The target is a DUF3828 domain-containing protein from Dyella.

Target sequence: MKQQRLEIFGAWLFVASMMFCHGATAQDVEKTDASAENFLRRVYATYKTGSEPPELSSIATPALRDLLHQEQVALDGEMGVLDADPLCNCQDFDIKVQSIHFDHVSDAHASAVVTFTNFGKASKPVELELAKVKGVWRIDDVAGLQGELKKELKSLKKH

Starting binder sequence: MEEHEFVKSLTKAAKYLLKEQKKRIESEEDIEEFVRENFGKYIPSEAILERVVERFAKFAIRGLR

Modelled complex:
């Protein structure tokens, strides 16, 4: 007998103990680099065997999320562009982040390259674009996925 | 080749072949039948087959889950 049903766990209680008052002493570098880096480290910390990483749409900007939704509607059960999780280019994960390098960082945008191992083996670095939406960092692009989605949607509309 | 890389490669191969055949998949059972029929002799265990099917459904076909 094969059990494929995921049981819905009870109410997931997460005590947001992020009570921080940094406004008086915040540095530009700390505000821009540290907050975007902390976001990425929290995301990649979920990439452990036995954990459930967030679906990309739940941590994406509206622009990326809307493209993912448009693809889902347009394809209606047919194959899309993804065949792996684009944050790791993997289907199974035991990720350790080696470094996060920021090419550009501002108050509202960041460009980063994440270098990591998966199952102890070096993986191709992942290029990310981040944007802050209503004070919260989100993934705006990963490895050119917005471009791939736009190209696919444009092709589908020519029919 | 490590197991997770094998599963990823087989999932990609199955995606390509399914797209070439233009077959519409309506369930995970359809995916399992397709993978077994076309790649079964390359799959060393039922556990690997189940992982390929799960990954195919999760990432390759939108709306099935």
């Amino acid at each position: 007998m094969k059990q494929q049903r995921l049981e819905i766990f009870g109410a997931w209680l997460f005590v947001a103990s992020m009570m921080f008052c940094h406004g008086a002493t915040a540095q530009d570098v700390e505000k821009t680099d540290a907050s975007a880096e902390n976001f990425l480290r929290r995301v990649y910390a979920t990439y452990k065997t036995g954990s459930e990483p967030p679906e990309l749409s739940s941590i994406a900007t509206p622009a990326l999320r809307d493209l993912l939704h448009q693809e889902q509607v347009a394809l209606d059960g047919e194959m899309g562009v993804l065949d792996a999780d684009p944050l790791c280019n993997c289907q199974d994960f035991d990720i350790k982040v080696q470094s996060i390098h920021f090419d550009h960082v501002s108050d509202a945008h960041a460009s980063a390259v994440v270098t990591f191992t998966n199952f102890g083996k070096a993986s191709k670095p992942v290029e990310l674009e981040l944007a802050k939406v209503k004070g919260v960092w989100r993934i705006d692009d990963v490895a050119g996925l917005q471009g791939e989605l736009k190209k696919e949607l444009k092709s589908l509309k020519k029919h | 080749m490590e197991e997770h890389e094998f599963v990823k490669s087989l999932t990609k191969a199955a995606k390509y072949l399914l797209k070439e055949q233009k077959k519409r998949i309506e369930s995970e059972e359809d995916i399992e039948e397709f993978v077994r029929e076309n790649f079964g002799k390359y799959i060393p265990s039922e556990a690997i087959l189940e992982r390929v099917v799960e990954r195919f459904a999760k990432f390759a076909i939108r709306g099935l889950r």

All structures and binding changes described here are computational predictions, and none has been checked by experiment.

Q: What happens with K15F, in the binder's first helix?

A: The modelled interface deteriorates sharply. Lys15 lies against the target's Met79 and hydrogen-bonds to the backbone of Gly80 and Val81, whereas the variant has no reliable placement. A phenyl ring cannot donate those bonds, which probably explains the loss. The starting design remains the parent sequence.

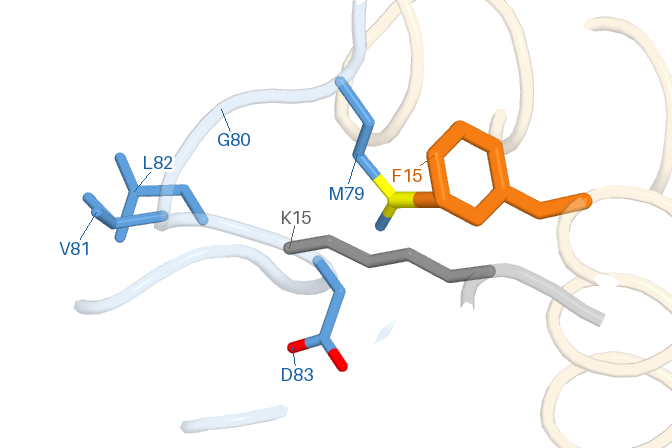
K15F beside target residues Met79 to Asp83, with the old side chain gray, the new one orange and the target's residues blue. Throughout, dashed lines are the polar contacts of just the one model drawn; some don't hold up in repeat predictions, and the text doesn't count them.

Q: What does T11V do, one turn earlier?

A: It is predicted to strengthen binding, and Val11 joins the parent sequence. Like threonine, valine rests on the target's Gln91. Elsewhere, binder Lys15 gains a hydrogen bond to the backbone of target Leu82, binder Lys58 pairs with target Glu52, and binder Ala60 meets target Asp83. Replacing a hydroxyl with a methyl may subtly reseat the helix.

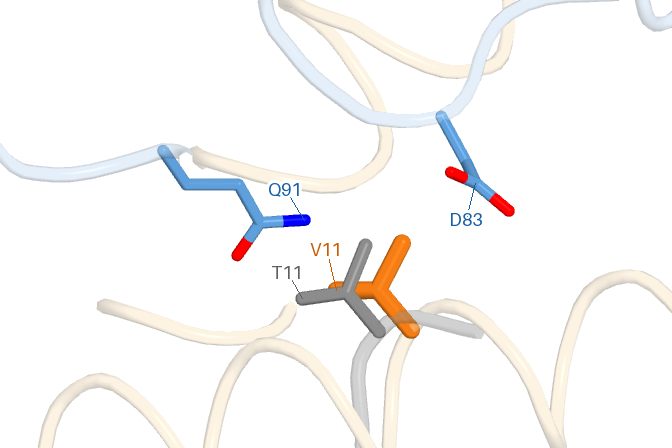
T11V with the target's Asp83 and Gln91.

Q: How does G63H fare, in the binder's tail?

A: The predicted effect is strongly negative. Gly63 only grazes the target's Gln72 and Gly77, yet with histidine the complex cannot be modelled with confidence. The tail may need glycine's small size or backbone freedom, so Gly63 stays.

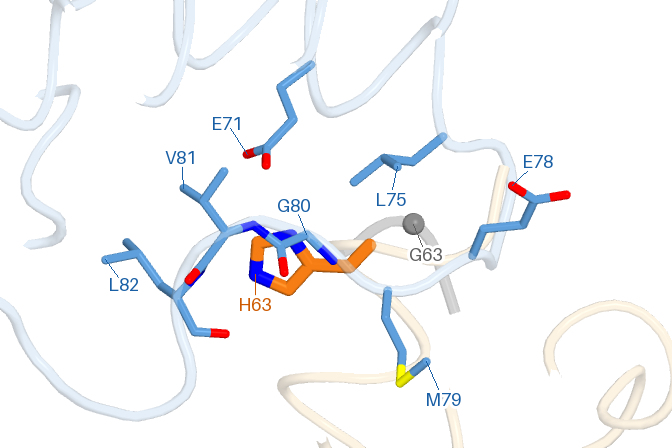
G63H, laid onto the parent's pose, near the target's Glu71, Leu75 and Glu78 to Leu82.

Q: What about F59E, in the binder's third helix?

A: This mutation is expected to reduce affinity greatly and is dropped. Phe59 covers the target's Asp83, Ala84, Asp85 and Gln91, while the glutamate variant finds no convincing pose. It probably suffers both from losing the ring and from bringing negative charge near the aspartates.

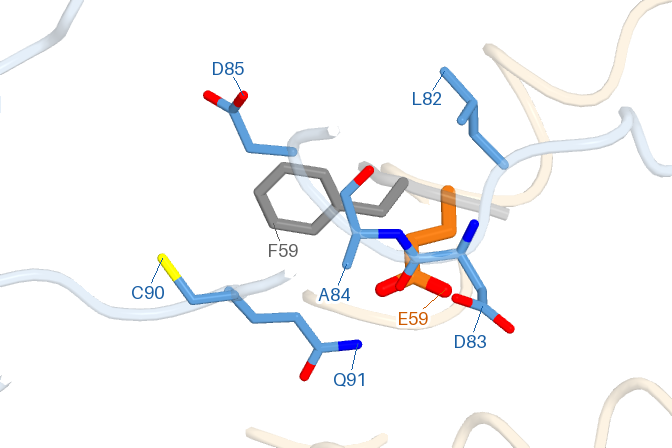
F59E, laid onto the parent's pose, with the target's Leu82 to Asp85, Cys90 and Gln91.

Q: What follows from K8R, in the first helix?

A: The modelled interface improves, so Arg8 is carried forward. Lys8 touches the target's Asn89 and Gln91 and hydrogen-bonds to the Asn89 backbone. Arginine still engages both residues, but also reaches Ala84 and forms a salt bridge with Asp83, plausibly because its end group is broader. Binder Arg62 also gains contacts with target Glu78 and Gly80.

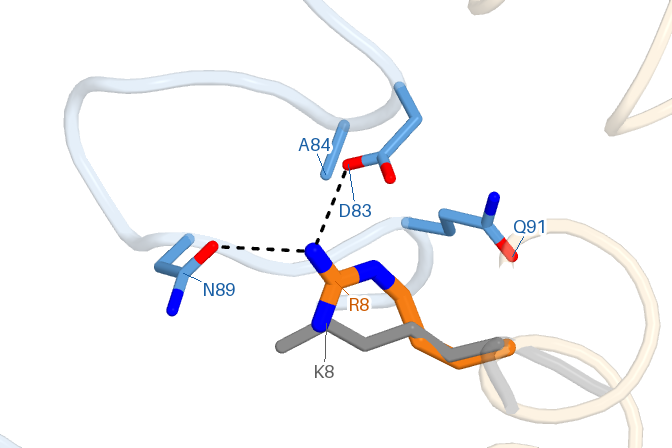
K8R among the target's Asp83, Ala84, Asn89 and Gln91.

Q: And R55Q, in the third helix?

A: It is predicted to weaken binding severely, and Arg55 stays. The arginine leans on the target's Gln91 and forms a salt bridge with Asp92. With shorter, neutral glutamine, the binder's position becomes uncertain, suggesting that this charge pair is an anchor.

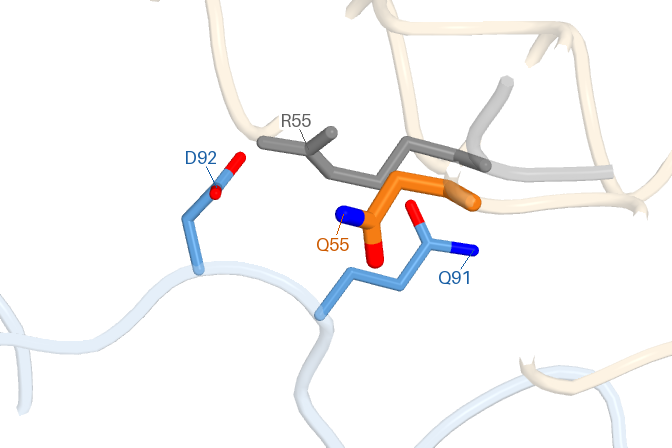
R55Q with the target's Gln91 and Asp92.

Q: What does R24K do, in the loop after the first helix?

A: Predicted binding is about the same, and the parent sequence stands. Arg24 hydrogen-bonds to the backbone of the target's Asp76, while lysine lies against Glu78 instead. One contact may offset the other on this acidic loop.

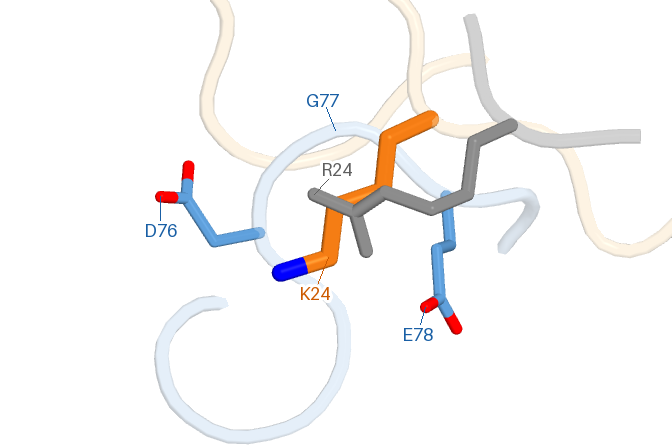
R24K beside the target's Asp76, Gly77 and Glu78.

Q: Back in the first helix, how does R8S fare?

A: Expected affinity falls steeply, so serine is not adopted. Arg8 spans the target's Asp83, Ala84, Asn89 and Gln91, and the variant yields no trustworthy complex. Serine is probably too short to cover that patch.

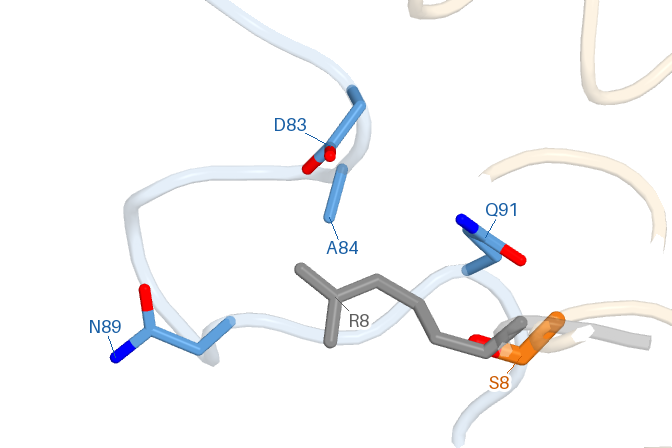
R8S with the target's Asp83, Ala84, Asn89 and Gln91.

Q: What happens when R8F is combined with E26Y, in the loop after the first helix?

A: The predicted effect is strongly positive, and both mutations enter the parent sequence. Phe8 gives up arginine's salt bridge and hydrogen bond but covers the same target residues, so size may matter more here than charge. Glu26 has no lasting contact, whereas Tyr26 lies on the target's Asp76 and Gly77 and hydrogen-bonds to Asp76, including its backbone. It also removes a negative charge near an acidic loop. Other binder contacts rearrange, with Ile25 reaching target Met79 and Ala60 losing its backbone bond to target Gly80. Neither mutation is tested alone, so the credit cannot be divided.

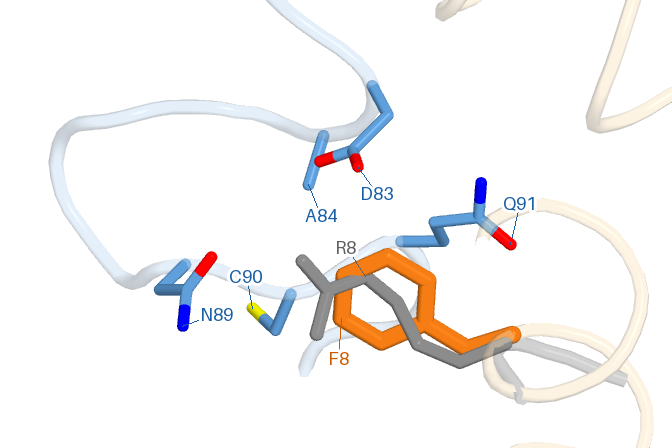
R8F with the target's Asp83, Ala84 and Asn89 to Gln91.

Q: What does F59R do in the third helix?

A: The modelled interface deteriorates greatly, and Phe59 is kept. Arginine forms a salt bridge with the target's Asp85 and still touches Ala84 and Gln91, but loses the ring's contacts with Asp83 and Phe93. Binder Phe8 also loses touch with target Asp83. Complementary charge apparently cannot replace aromatic packing here.

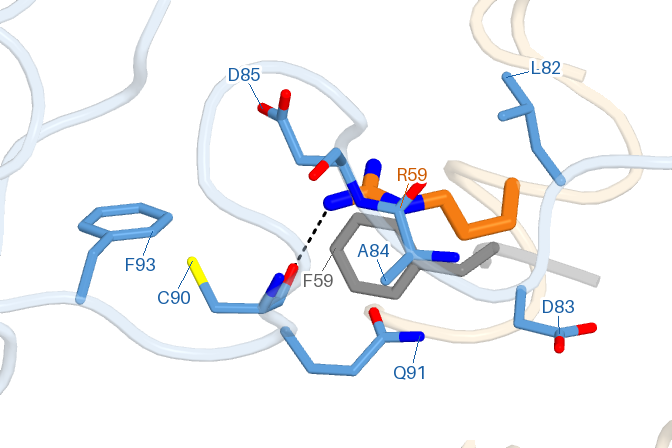
F59R with the target's Leu82 to Asp85, Cys90, Gln91 and Phe93.

Q: How about R55K, a turn earlier?

A: Expected affinity is essentially unchanged, and Arg55 remains. Lysine preserves the salt bridge to the target's Asp92 and the packing on Gln91, adding a hydrogen bond to the Gln91 backbone. Set beside the glutamine variant, this points to a need for a long, positive side chain.

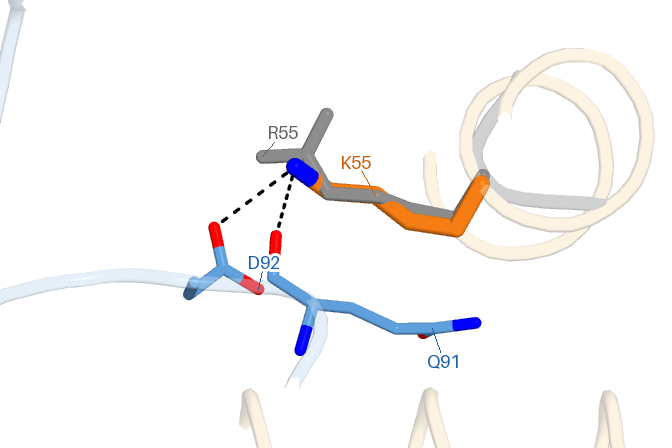
R55K with the target's Gln91 and Asp92.

Q: What comes of K19V, late in the first helix?

A: The predicted effect is neutral, so the parent sequence keeps Lys19. Both side chains touch the target's Met79, suggesting that this contact uses lysine's hydrocarbon stem rather than its charge.

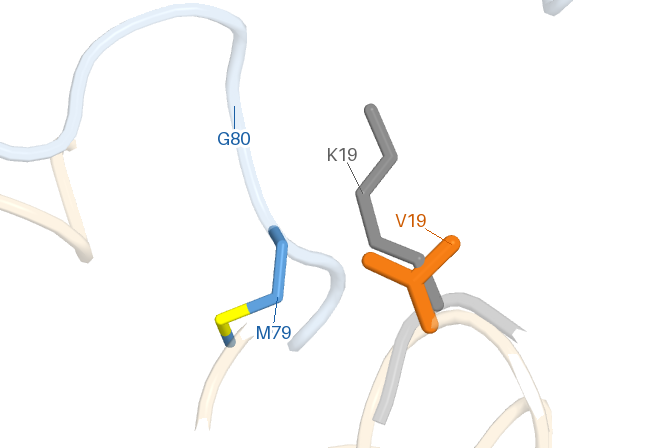
K19V near the target's Met79 and Gly80.

Q: How does F59T fare in the third helix?

A: It is predicted to weaken binding substantially and is discarded. Threonine hydrogen-bonds to the target's Gln91 and the Asp83 backbone, but no longer reaches Asp85 or Phe93. The new bonds seem a poor exchange for the ring's broad surface.

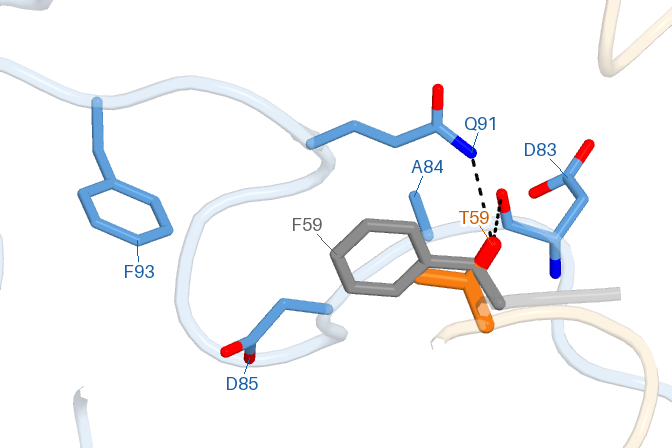
F59T with the target's Asp83 to Asp85, Gln91 and Phe93.

Q: And F59S, at the same site?

A: Here too the predicted effect is strongly negative, and Phe59 stays. Serine merely brushes the target's Leu82, Asp83 and Gln91. The binder shifts, and its Lys15 loses the bonds to the backbone of target Gly80 and Val81. The ring appears to help hold the whole binder in place.

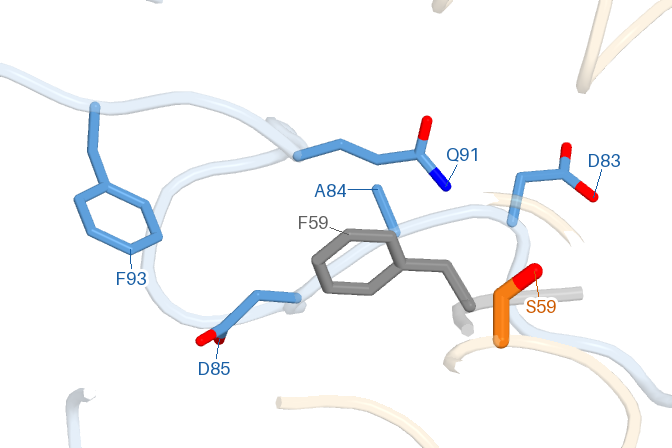
F59S with the target's Asp83 to Asp85, Gln91 and Phe93.

Q: What does H4Q do, near the start of the first helix?

A: It is expected to reduce affinity, so His4 is retained. Histidine touches the target's Asp92 and Phe119, while glutamine keeps only Asp92. The lost contact between rings is a likely cause.

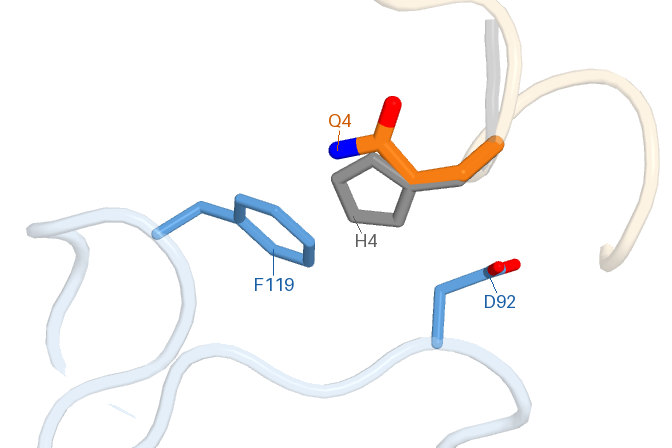
H4Q with the target's Asp92 and Phe119.

Q: What happens with I25R, in the loop after the first helix, together with F56Y, in the third helix?

A: The modelled interface deteriorates badly, and neither mutation is kept. Ile25 and Phe56 both pack against the target's Met79, and the Ile25 backbone bonds to that of target Gly77. In the variant the binder moves: Arg25 only skims target Asp76 and Glu78, Tyr56 meets target Asp83, and binder Arg24 lets go of Asp76. More polar groups may disrupt the hydrophobic cluster around Met79, but either mutation could be responsible.

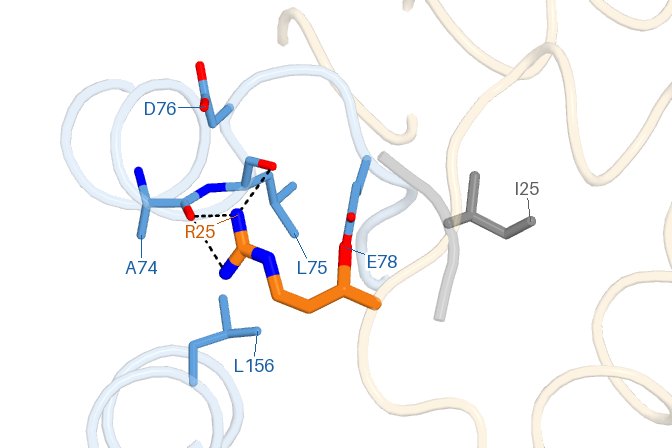
I25R, with the parent binder laid onto the new pose, near the target's Ala74 to Asp76, Glu78 and Leu156.

Q: What about L18I in the first helix, paired with R51K in the third?

A: Predicted binding hardly changes, and the parent sequence stands. Ile18 touches the target's Met79 just as leucine does. Lys51 does not maintain arginine's salt bridge to target Asp92, and binder Arg62 loses contact with target Leu68. These contacts seem dispensable, although opposing effects of the mutations could cancel.

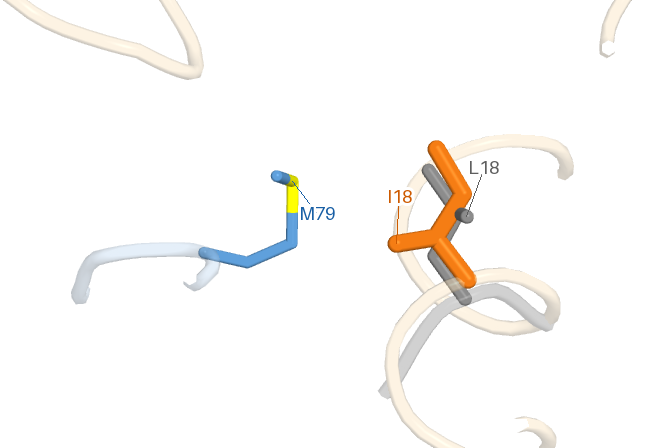
L18I beside the target's Met79.

Q: How does R24H fare, in the loop after the first helix?

A: The modelled interface is neither clearly better nor worse, so Arg24 stays. In this parent, arginine forms salt bridges with the target's Asp76 and Glu78. Histidine loses them but keeps the Asp76 backbone bond and the packing on Gly77 and Glu78. Position 24 apparently does not require a full positive charge.

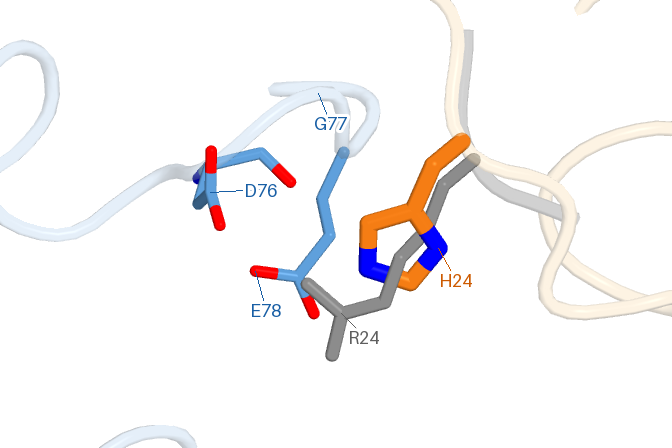
R24H beside the target's Asp76, Gly77 and Glu78.

The best design overall carries T11V, K8F (by way of arginine) and E26Y. It has a confidently modelled interface and is predicted to bind far more strongly than the starting design.

Final binder sequence: MEEHEFVFSLVKAAKYLLKEQKKRIYSEEDIEEFVRENFGKYIPSEAILERVVERFAKFAIRGLR

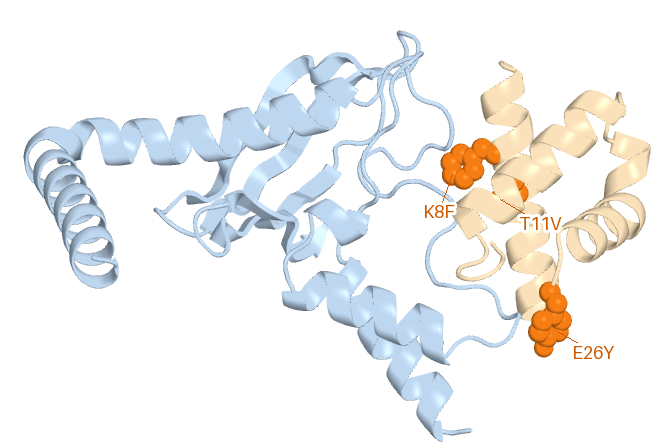
The final complex, with the target pale blue, the binder pale orange and the side chains that differ from the start as orange spheres.

Against the target's loop from Asp83 to Phe93, the predictions favor a binder with phenylalanine at 59, a large side chain at 8, and arginine or lysine at 55 to pair with Asp92. They prefer valine to threonine at 11, and histidine to glutamine at 4, beside target Phe119. Along the target's Asp76 to Leu82, they favor Lys15 for backbone hydrogen bonds, hydrophobic residues at 18, 25 and 56 around Met79, and Tyr26 at Asp76, though that tyrosine is tested only alongside Phe8.

Binder positions 19, 24 and 51 appear tolerant of the substitutions tried. The predictions argue against small or charged residues at 59, serine at 8, a ring at 15, loss of the charge at 55, bulk at 63, and making 25 and 56 more polar together. Although this target surface is acidic, its modelled interface depends on broad packing as well as a few well-placed positive charges.